Nanobody variants against the toxin CcdB

CcdB is a bacterial toxin that poisons DNA gyrase. The site addressed here is a patch of mostly nonpolar side chains on its beta strands, bordered by loops that offer backbone groups for hydrogen bonding, a phenylalanine and an arginine. All structures and binding effects described here are computed, not observed.

Target sequence: MAKFDVYRQKSGGPFVLDCQADLLSDLNTRLVVPLLPIDRAPKPAARLNPIFEVEGARFVMVTQFAASVPIREIGEIVQSLGSEADAIGAALDMLIIGF

Starting nanobody sequence: EVQLVESGGGVVQPGGSLRLSCAASGFTLDLYAMYWYRQAAGIERELIASIDMFYRKGYVKSVKGRFTISRDNSENTMYLQMNSLRAEDTGLYYCAKNEEPTAGEELDPNIEMDYWGQGTLVTVSS

This is the structural model for those sequences.
């Protein structure tokens, strides 16, 4: 698993975006952000909640819902959002640093 | 329209088991934190279990180890498996949710719920 990968959760729930540095892949957990369908997500805020296309549908990166999840709960890869690294980084920076 | 319908309640002996269901309609169950409450006669409703969008589960001390919350996304249904039932587990059992998705709390007794089911009665008697 790699940073910027989108996964299904094994037990169900929304897709999760892997936001953890690849250097830290030895940990038993990953820092993830849920991707919620655009019609189900809280109202997106600029920079904090970018919108990405995954499997032909639009999803909001709900950065303020970031969570640590066990690796055992992470299921199949759906897509990589590596091409969106700048937007994802800016969203994480907005959450953690505020700029 | 959002609806929550509980079922599976009944009369059971102490030490017995029941499985409660909460059938949801009008929303996708697994995008929300979902909650089980119970109400014994003459007592306020008590939050007893929760499950969030990351499947993190919370239980109050009196049911931890005996009750298990779960979901079946294909049936849009939440469950409460109740084992080793005791007389003090007697009451009306409700499922509940808030209007908006939340980032998953294990258990917060101060959260007010926006939607409730009608309840299903569990009676534990010898």
């Amino acid at each position: 698993m790699a940073k910027f990968d989108v996964y299904r959760q094994k037990s169900g729930g929304p897709f999760v975006l892997d936001c953890q540095a690849d250097l830290l892949s030895d940990l038993n957990t990953r820092l993830v952000v849920p991707l919620l369908p655009i019609d189900r997500a809280p109202k997106p805020a600029a920079r904090l909640n970018p919108i990405f296309e995954v499997e032909g549908a639009r999803f909001v990166m709900v950065t303020q819902f970031a969570a640590s999840v066990p690796i055992r709960e992470i299921g199949e890869i759906v897509q990589s959002l590596g091409s969106e690294a700048d937007a994802i980084g800016a969203a994480l920076d907005m959450l953690i640093i505020g700029f | 329209e959002v609806q929550l319908v509980e079922s599976g309640g009944g009369v059971v002996q102490p030490g017995g088991s029941l499985r409660l269901s909460c059938a949801a309609s009008g929303f996708t169950l697994d995008l929300y934190a979902m909650y089980w409450y119970r109400q014994a006669a003459g007592i306020e409703r008590e939050l007893i279990a929760s499950i969030d969008m990351f499947y993190r589960k919370g239980y109050v001390k009196s049911v931890k180890g005996r009750f298990t919350i779960s979901r079946d996304n294909s049936e849009n249904t939440m469950y409460l498996q109740m084992n080793s039932l005791r007389a003090e587990d007697t009451g009306l059992y409700y499922c509940a949710k808030n209007e908006e998705p939340t980032a998953g709390e294990e258990l917060d007794p101060n959260i007010e719920m926006d939607y409730w089911g009608q309840g299903t009665l569990v009676t534990v008697s010898s």

Residues are numbered sequentially along each chain, not by an antibody scheme. The target's strands contribute V16, V32, P34, L36, P37, A67 and V69 to the site, and its loops contribute Q9, S11, G12, G13, P14, R40, P42 and F65. The starting binder meets this surface with D30 and L31 in CDR1, M53, F54 and Y55 in CDR2, and A103 in CDR3. Each variant is made from the best design so far and compared with it.

In the event of R56I, affinity for the target is predicted to stay about the same. Binder R56, in CDR2, only grazes target A67, whereas the isoleucine rests against target E73 and the pose shifts. Binder L31 trades target P14, P37 and R40 for L36, while binder T28 and D30 come up against target R40. These gains and losses may cancel, and R56 is retained.

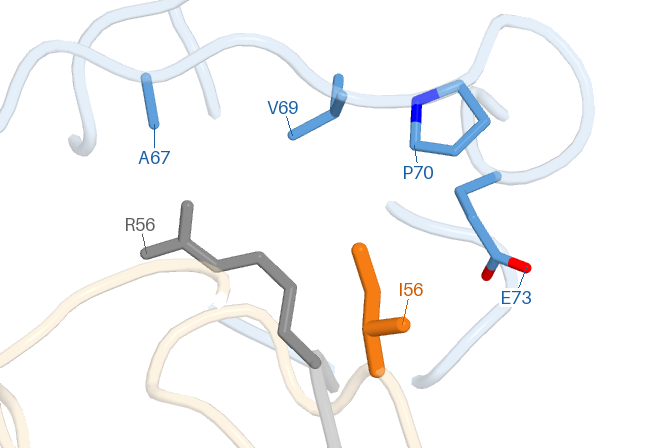
R56I near target A67, V69, P70 and E73, with the old side chain in gray, the new one in orange and target residues in blue. The close-ups each come from a single predicted structure, whose polar contacts are dashed; some don't hold up in repeat predictions, and the text doesn't count them.

As for T102E, computed binding is essentially unaffected. Threonine and glutamate at this CDR3 position both just brush target F65, so the added charge probably has little to help or hinder. The starting design remains the best so far.

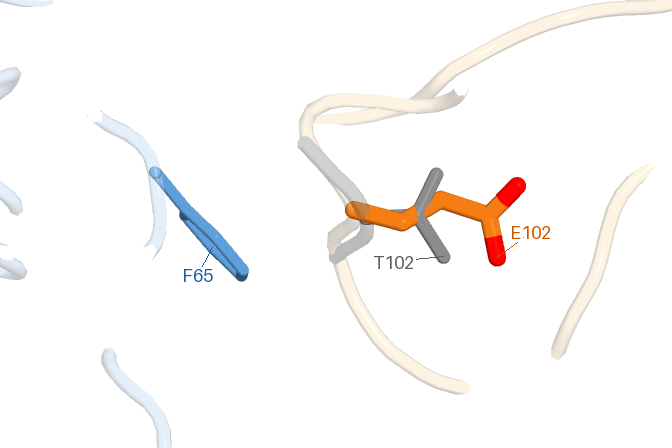
T102E beside target F65.

Modeling suggests that, upon Y55E, the binder roughly retains its affinity. Binder Y55 lies against target S11 and G12 and hydrogen bonds to the S11 backbone. Glutamate still touches S11 but loses the bond, which binder framework residue N73 now makes. That exchange may explain why the ring is dispensable here. The mutation is not carried forward.

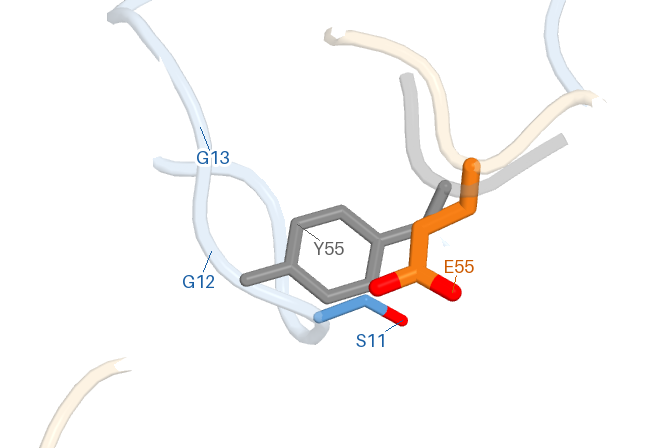
Y55E with target S11, G12 and G13.

Introduce D30S/A103V and what you get is a predicted improvement in binding. Binder D30 touches target G13 and hydrogen bonds to its backbone, while serine only skims G13 and P14. At binder position 103, valine keeps alanine's contact with target F65 and offers the ring more nonpolar surface. Binder Y55 loses its bond to target S11 and its contact with G12, but framework R71 and N73 gain bonds to the backbones of target G12 and S11, respectively. Better coverage of F65 is a plausible cause, although neither mutation is tested alone. Both are carried forward.

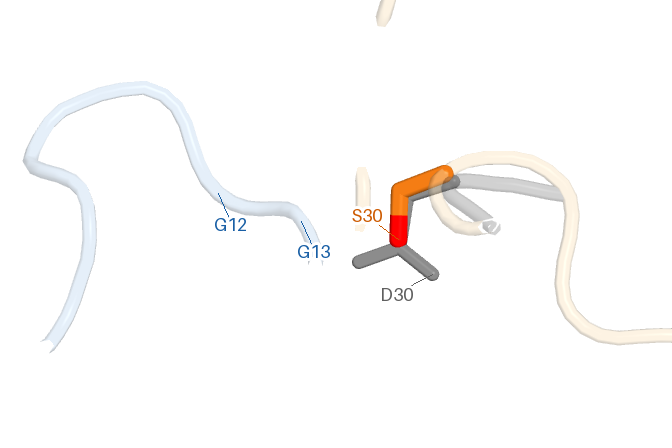
D30S beside target G12 and G13.

The F54L/E100L mutations are predicted to compromise affinity severely. Binder F54 sits among target V16, P34, A67 and V69, whereas binder E100, in CDR3, hardly reaches target P42. The variant cannot be placed reliably on the target, so its contacts are unknown. Removing an aromatic ring from the nonpolar patch seems the likelier cause, but the pair does not establish that. Neither mutation is kept.

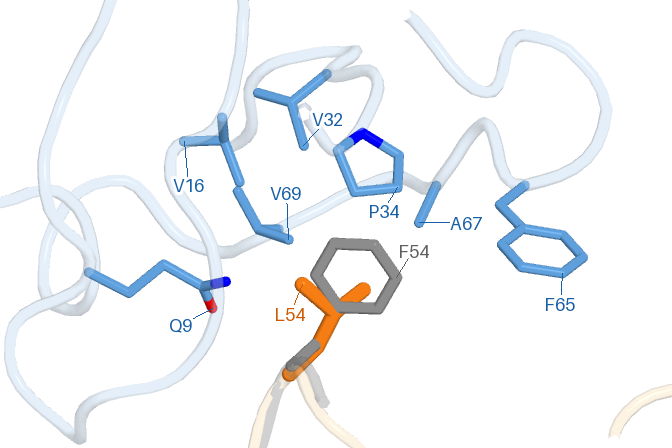
F54L, with the variant laid onto the earlier design's pose, among target Q9, V16, V32, P34, F65, A67 and V69.

Per the model, binding after T28E/V103L moves upward relative to the best design so far. Neither threonine nor glutamate at binder position 28, in CDR1, holds a steady contact, and leucine at 103 lies against target F65 as valine does. The new interactions involve target R40, which gains a hydrogen bond with the backbone of binder G26 and a contact with binder P101. A negative charge could attract that arginine, and leucine could cover more of F65, but their shares cannot be separated. This variant becomes the best design so far.

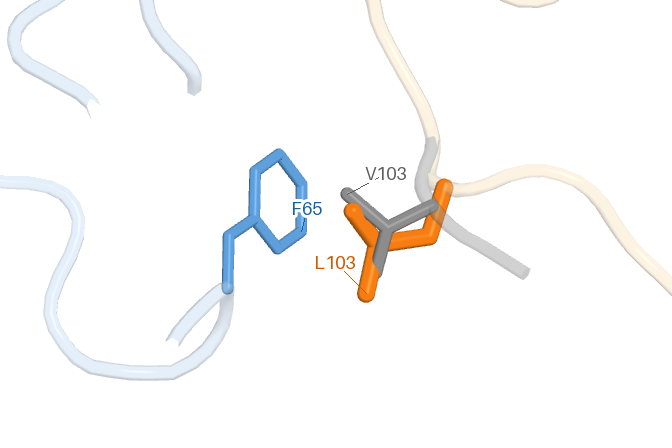
V103L beside target F65.

In the event of F54Y/Y55I, affinity is expected to decrease. Binder Y54 keeps the ring's contacts with target P34, A67 and V69 and adds a hydrogen bond to the F65 backbone, and binder I55 still touches target S11. However, the backbones of binder G26 and M53 lose their bonds to target R40 and Q9, and binder R71 loses its bond to target G12. Accommodating the hydroxyl may cost more than its bond returns, though the isoleucine could also be responsible. The pair is set aside.

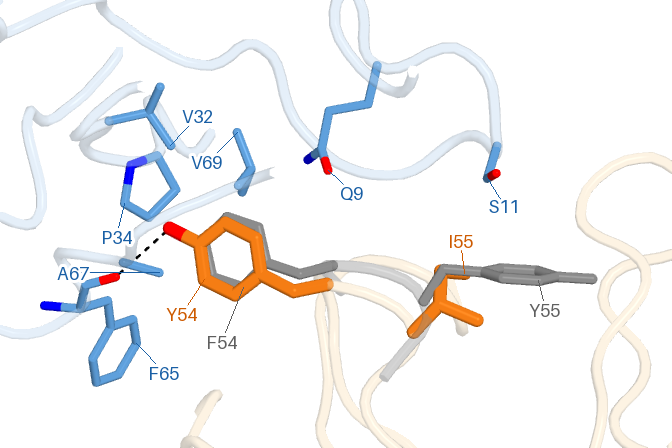
F54Y/Y55I among target Q9, S11, V32, P34, F65, A67 and V69.

On the matter of M53V, predicted binding suffers greatly. Binder M53 lies across target P14, P34 and F65, with its backbone bonded to target Q9, and the valine variant has no dependable binding geometry. Methionine is long and flexible, and a short, branched side chain probably cannot fill the same space even though it is also nonpolar. M53 stays.

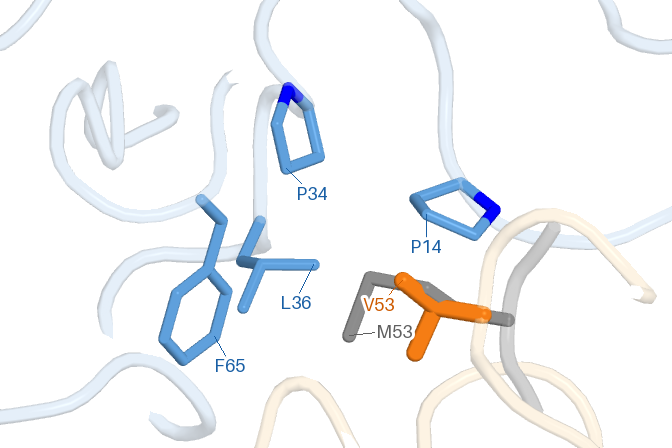
M53V with target P14, P34, L36 and F65.

Modeling suggests that, upon Y55Q/L103Y, the binder loses much of its affinity. Binder Q55 keeps the contact with target S11 and adds a bond to its backbone, and binder Y103 still meets target F65. Elsewhere, the bonds from binder G26 to target R40 and from binder R71 to target G12 disappear. These contacts do not fully explain so large a drop. Since position 55 tolerated glutamate earlier, a bulky, more polar tyrosine at 103 is the stronger suspect. Neither mutation is adopted.

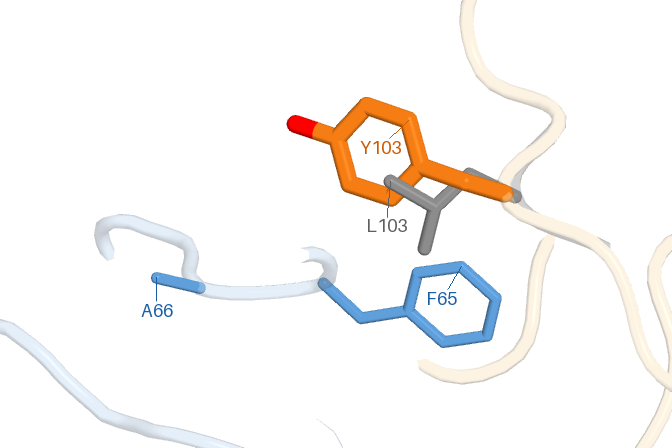
L103Y beside target F65 and A66.

Introduce L31R/F54Q and the result is a steep decline in computed binding. Binder L31 normally nestles against target P14, P37 and R40, and binder F54 against target P34, A67 and V69. No reliable complex emerges for the variant. Arginine would bring a positive charge close to target R40, and glutamine would put a polar amide on a nonpolar surface, so either could do harm. Both are discarded.

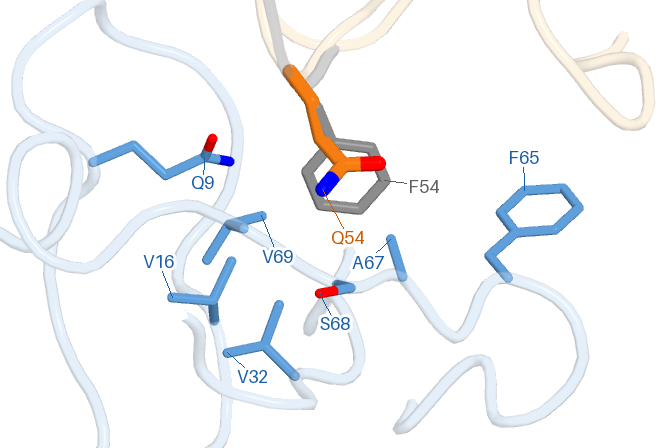
F54Q, with the variant laid onto the earlier design's pose, among target Q9, V16, V32, F65, A67, S68 and V69.

The L31Y/F54I mutations sharply reduce modeled affinity. Binder Y31 keeps leucine's partners and adds target L36, while binder I54 holds target A67 and V69 but no longer reaches P34. Binder E28 gains a salt bridge with target R40, and binder M53 replaces P101 against target L36, while the bonds from binder G26 and R71 are lost. The new contacts may be unable to make up for the flat ring at 54, although a cost from Y31 cannot be excluded. The best design so far is unchanged.

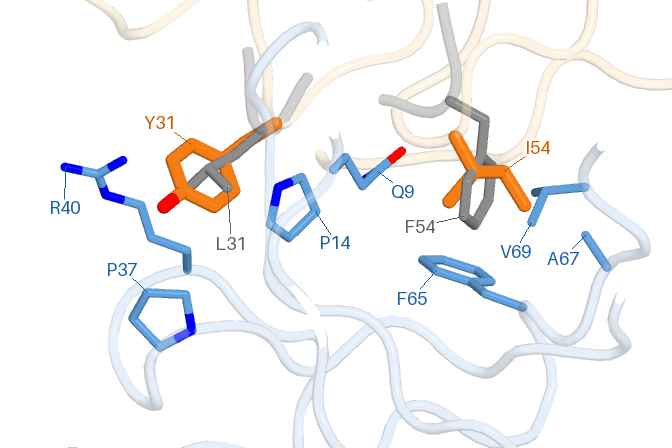
L31Y/F54I with target Q9, P14, P37, R40, F65, A67 and V69.

Per the model, binding after F54T moves far downward. This mutation isolates binder position 54, and it leaves the binder without a convincing placement. Threonine is probably too small and too polar to replace a phenyl ring against target P34, A67 and V69. Losing F54 could therefore account for the large drops in the earlier pairs that replaced it, without clearing their other mutations. F54 is retained.

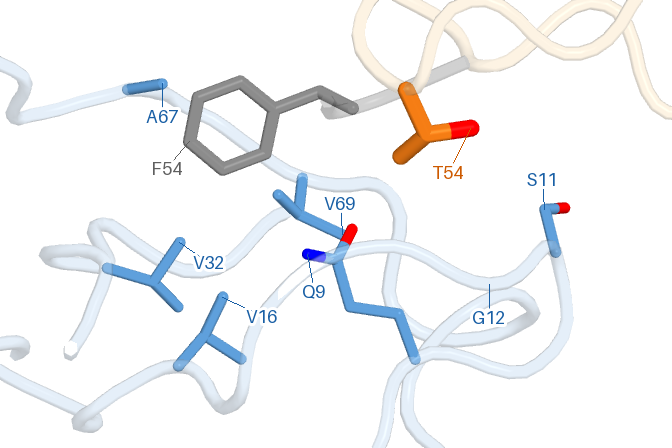
F54T among target Q9, S11, G12, V16, V32, A67 and V69.

In the event of L103V/M113L, predicted affinity more or less stays put. Valine at binder position 103 maintains the contact with target F65, and neither residue at 113, in CDR3, engages the target steadily. The bond from binder G26 to target R40 is lost without evident cost. Unless the mutations offset each other, valine and leucine serve about equally at 103, which hints that T28E contributed to the earlier gain. The design keeps L103 and M113.

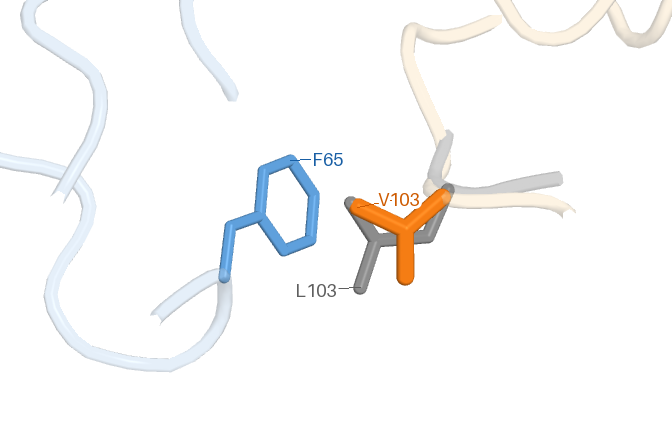
L103V beside target F65.

As for Y32M, modeled binding is little changed. Binder Y32, in CDR1, makes only glancing contact with target R40, and methionine has no steady partner. Binder P101 exchanges target R40 for P42, and binder G26 again loses its bond to R40. The tyrosine and that bond both appear to be minor contributors. The mutation is not taken up.

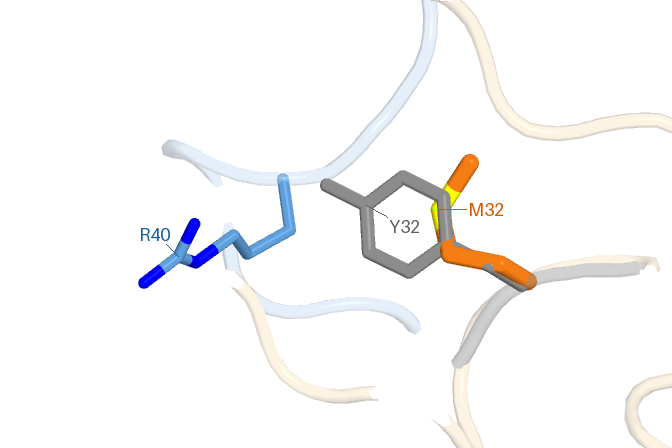
Y32M near target R40.

Modeling suggests that, upon F54N, the binder loses a great deal of affinity. With asparagine in place of the ring that covers target P34, A67 and V69, no trustworthy pose is found. As with threonine, a small polar side chain probably leaves the patch poorly covered and is costly to remove from water. F54 stays in place.

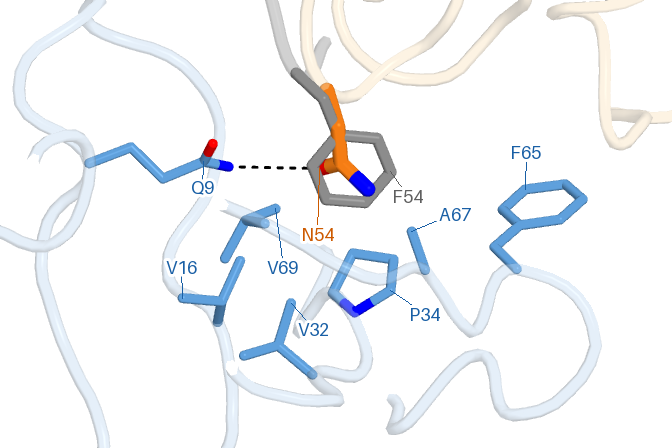
F54N among target Q9, V16, V32, P34, F65, A67 and V69.

Introduce M53Y/L103I and what you get is a large predicted decline in binding. The variant's position is too uncertain to show what becomes of binder M53's contacts with target Q9, P14, P34 and F65, or of binder L103's contact with F65. Isoleucine resembles the valine and leucine tolerated at 103, so suspicion falls on the rigid tyrosine, which may not fit where methionine does. Neither mutation is carried forward.

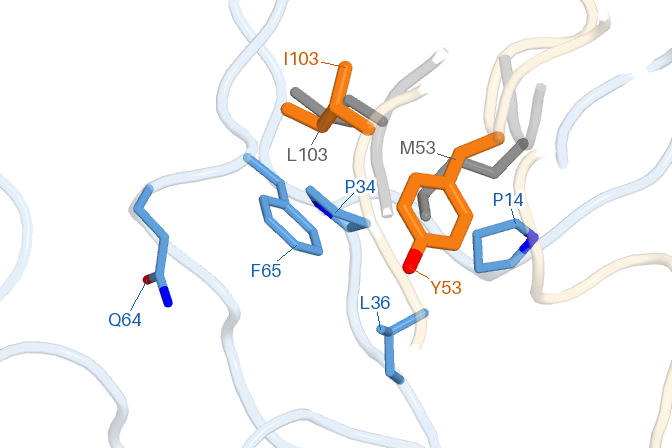
M53Y/L103I with target P14, P34, L36, Q64 and F65.

The S30D mutation boosts predicted affinity. Where binder S30 scarcely meets target G13 and P14, the restored aspartate sits against G13 and hydrogen bonds to its backbone, as suits a carboxylate facing a glycine-rich loop. Binder E28 also forms a salt bridge with target R40. This suggests that D30S/A103V gained through its valine and despite its serine, although the surrounding sequence has since changed. The variant becomes the best design so far.

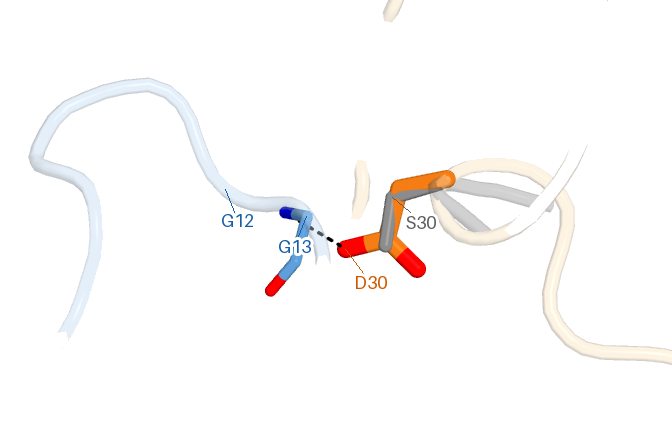
S30D beside target G12 and G13.

Per the model, binding after D30Q/Y55L moves downward. Binder Q30 preserves the contact and backbone bond with target G13, and binder L55 touches target S11 as tyrosine does, but the backbone of binder M53 loses its bond to target Q9. That bond also disappears with F54Y/Y55I, so an aliphatic residue at 55 may unsettle CDR2. Losing the charge at 30 is another possible cause. The pair is not kept.

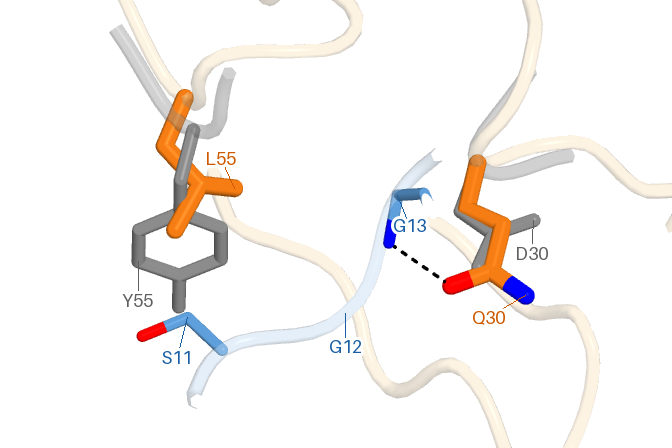
D30Q/Y55L with target S11, G12 and G13.

The best design overall is the one produced by S30D. It differs from the start only by T28E/A103L, is predicted to bind far better, and has a confidently modeled interface.

Final nanobody sequence: EVQLVESGGGVVQPGGSLRLSCAASGFELDLYAMYWYRQAAGIERELIASIDMFYRKGYVKSVKGRFTISRDNSENTMYLQMNSLRAEDTGLYYCAKNEEPTLGEELDPNIEMDYWGQGTLVTVSS

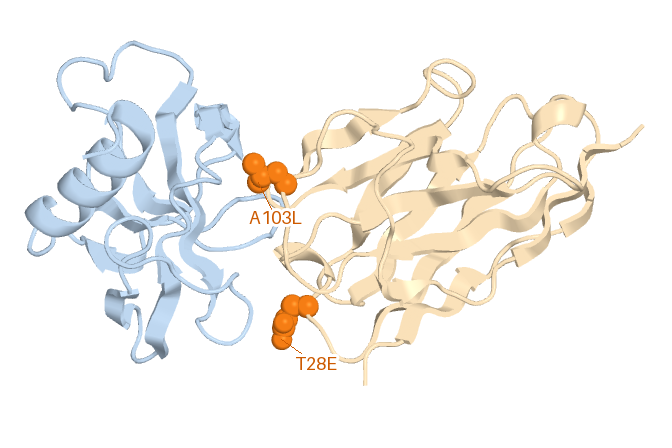
The whole final complex, with the target in pale blue, the binder in pale orange and the side chains that differ from the start as orange spheres.

The predictions favor a binder built around a nonpolar core in CDR2. Phenylalanine at 54 covers target P34, A67 and V69, and a flexible methionine at 53 spans target P14, P34 and F65 while its backbone bonds to Q9. Beside them, target F65 appears to prefer a medium-sized aliphatic residue, leucine or valine, at binder position 103. Binder L31 extends the interface over target P14, P37 and R40, and binder P101 over L36 and R40, though neither is tested on its own.

Around that core, the predictions favor polar partners for the target's loops: aspartate at binder position 30 for the G13 backbone and, less certainly, glutamate at 28 for R40. In the final model, binder framework residues R71 and N73 also bond to the backbone of target S11. Binder positions 32, 56, 102 and 113 appear to tolerate the substitutions tried, as does 55 with glutamate.

The clearest things to avoid are small polar residues at binder position 54 and a short, branched one at 53. On the weaker evidence of paired mutations, the predictions also disfavor leucine, isoleucine, glutamine or tyrosine at 54, and tyrosine at 53 or 103. They favor preserving the fit of M53 and F54 over adding hydrogen bonds or contacts at its expense.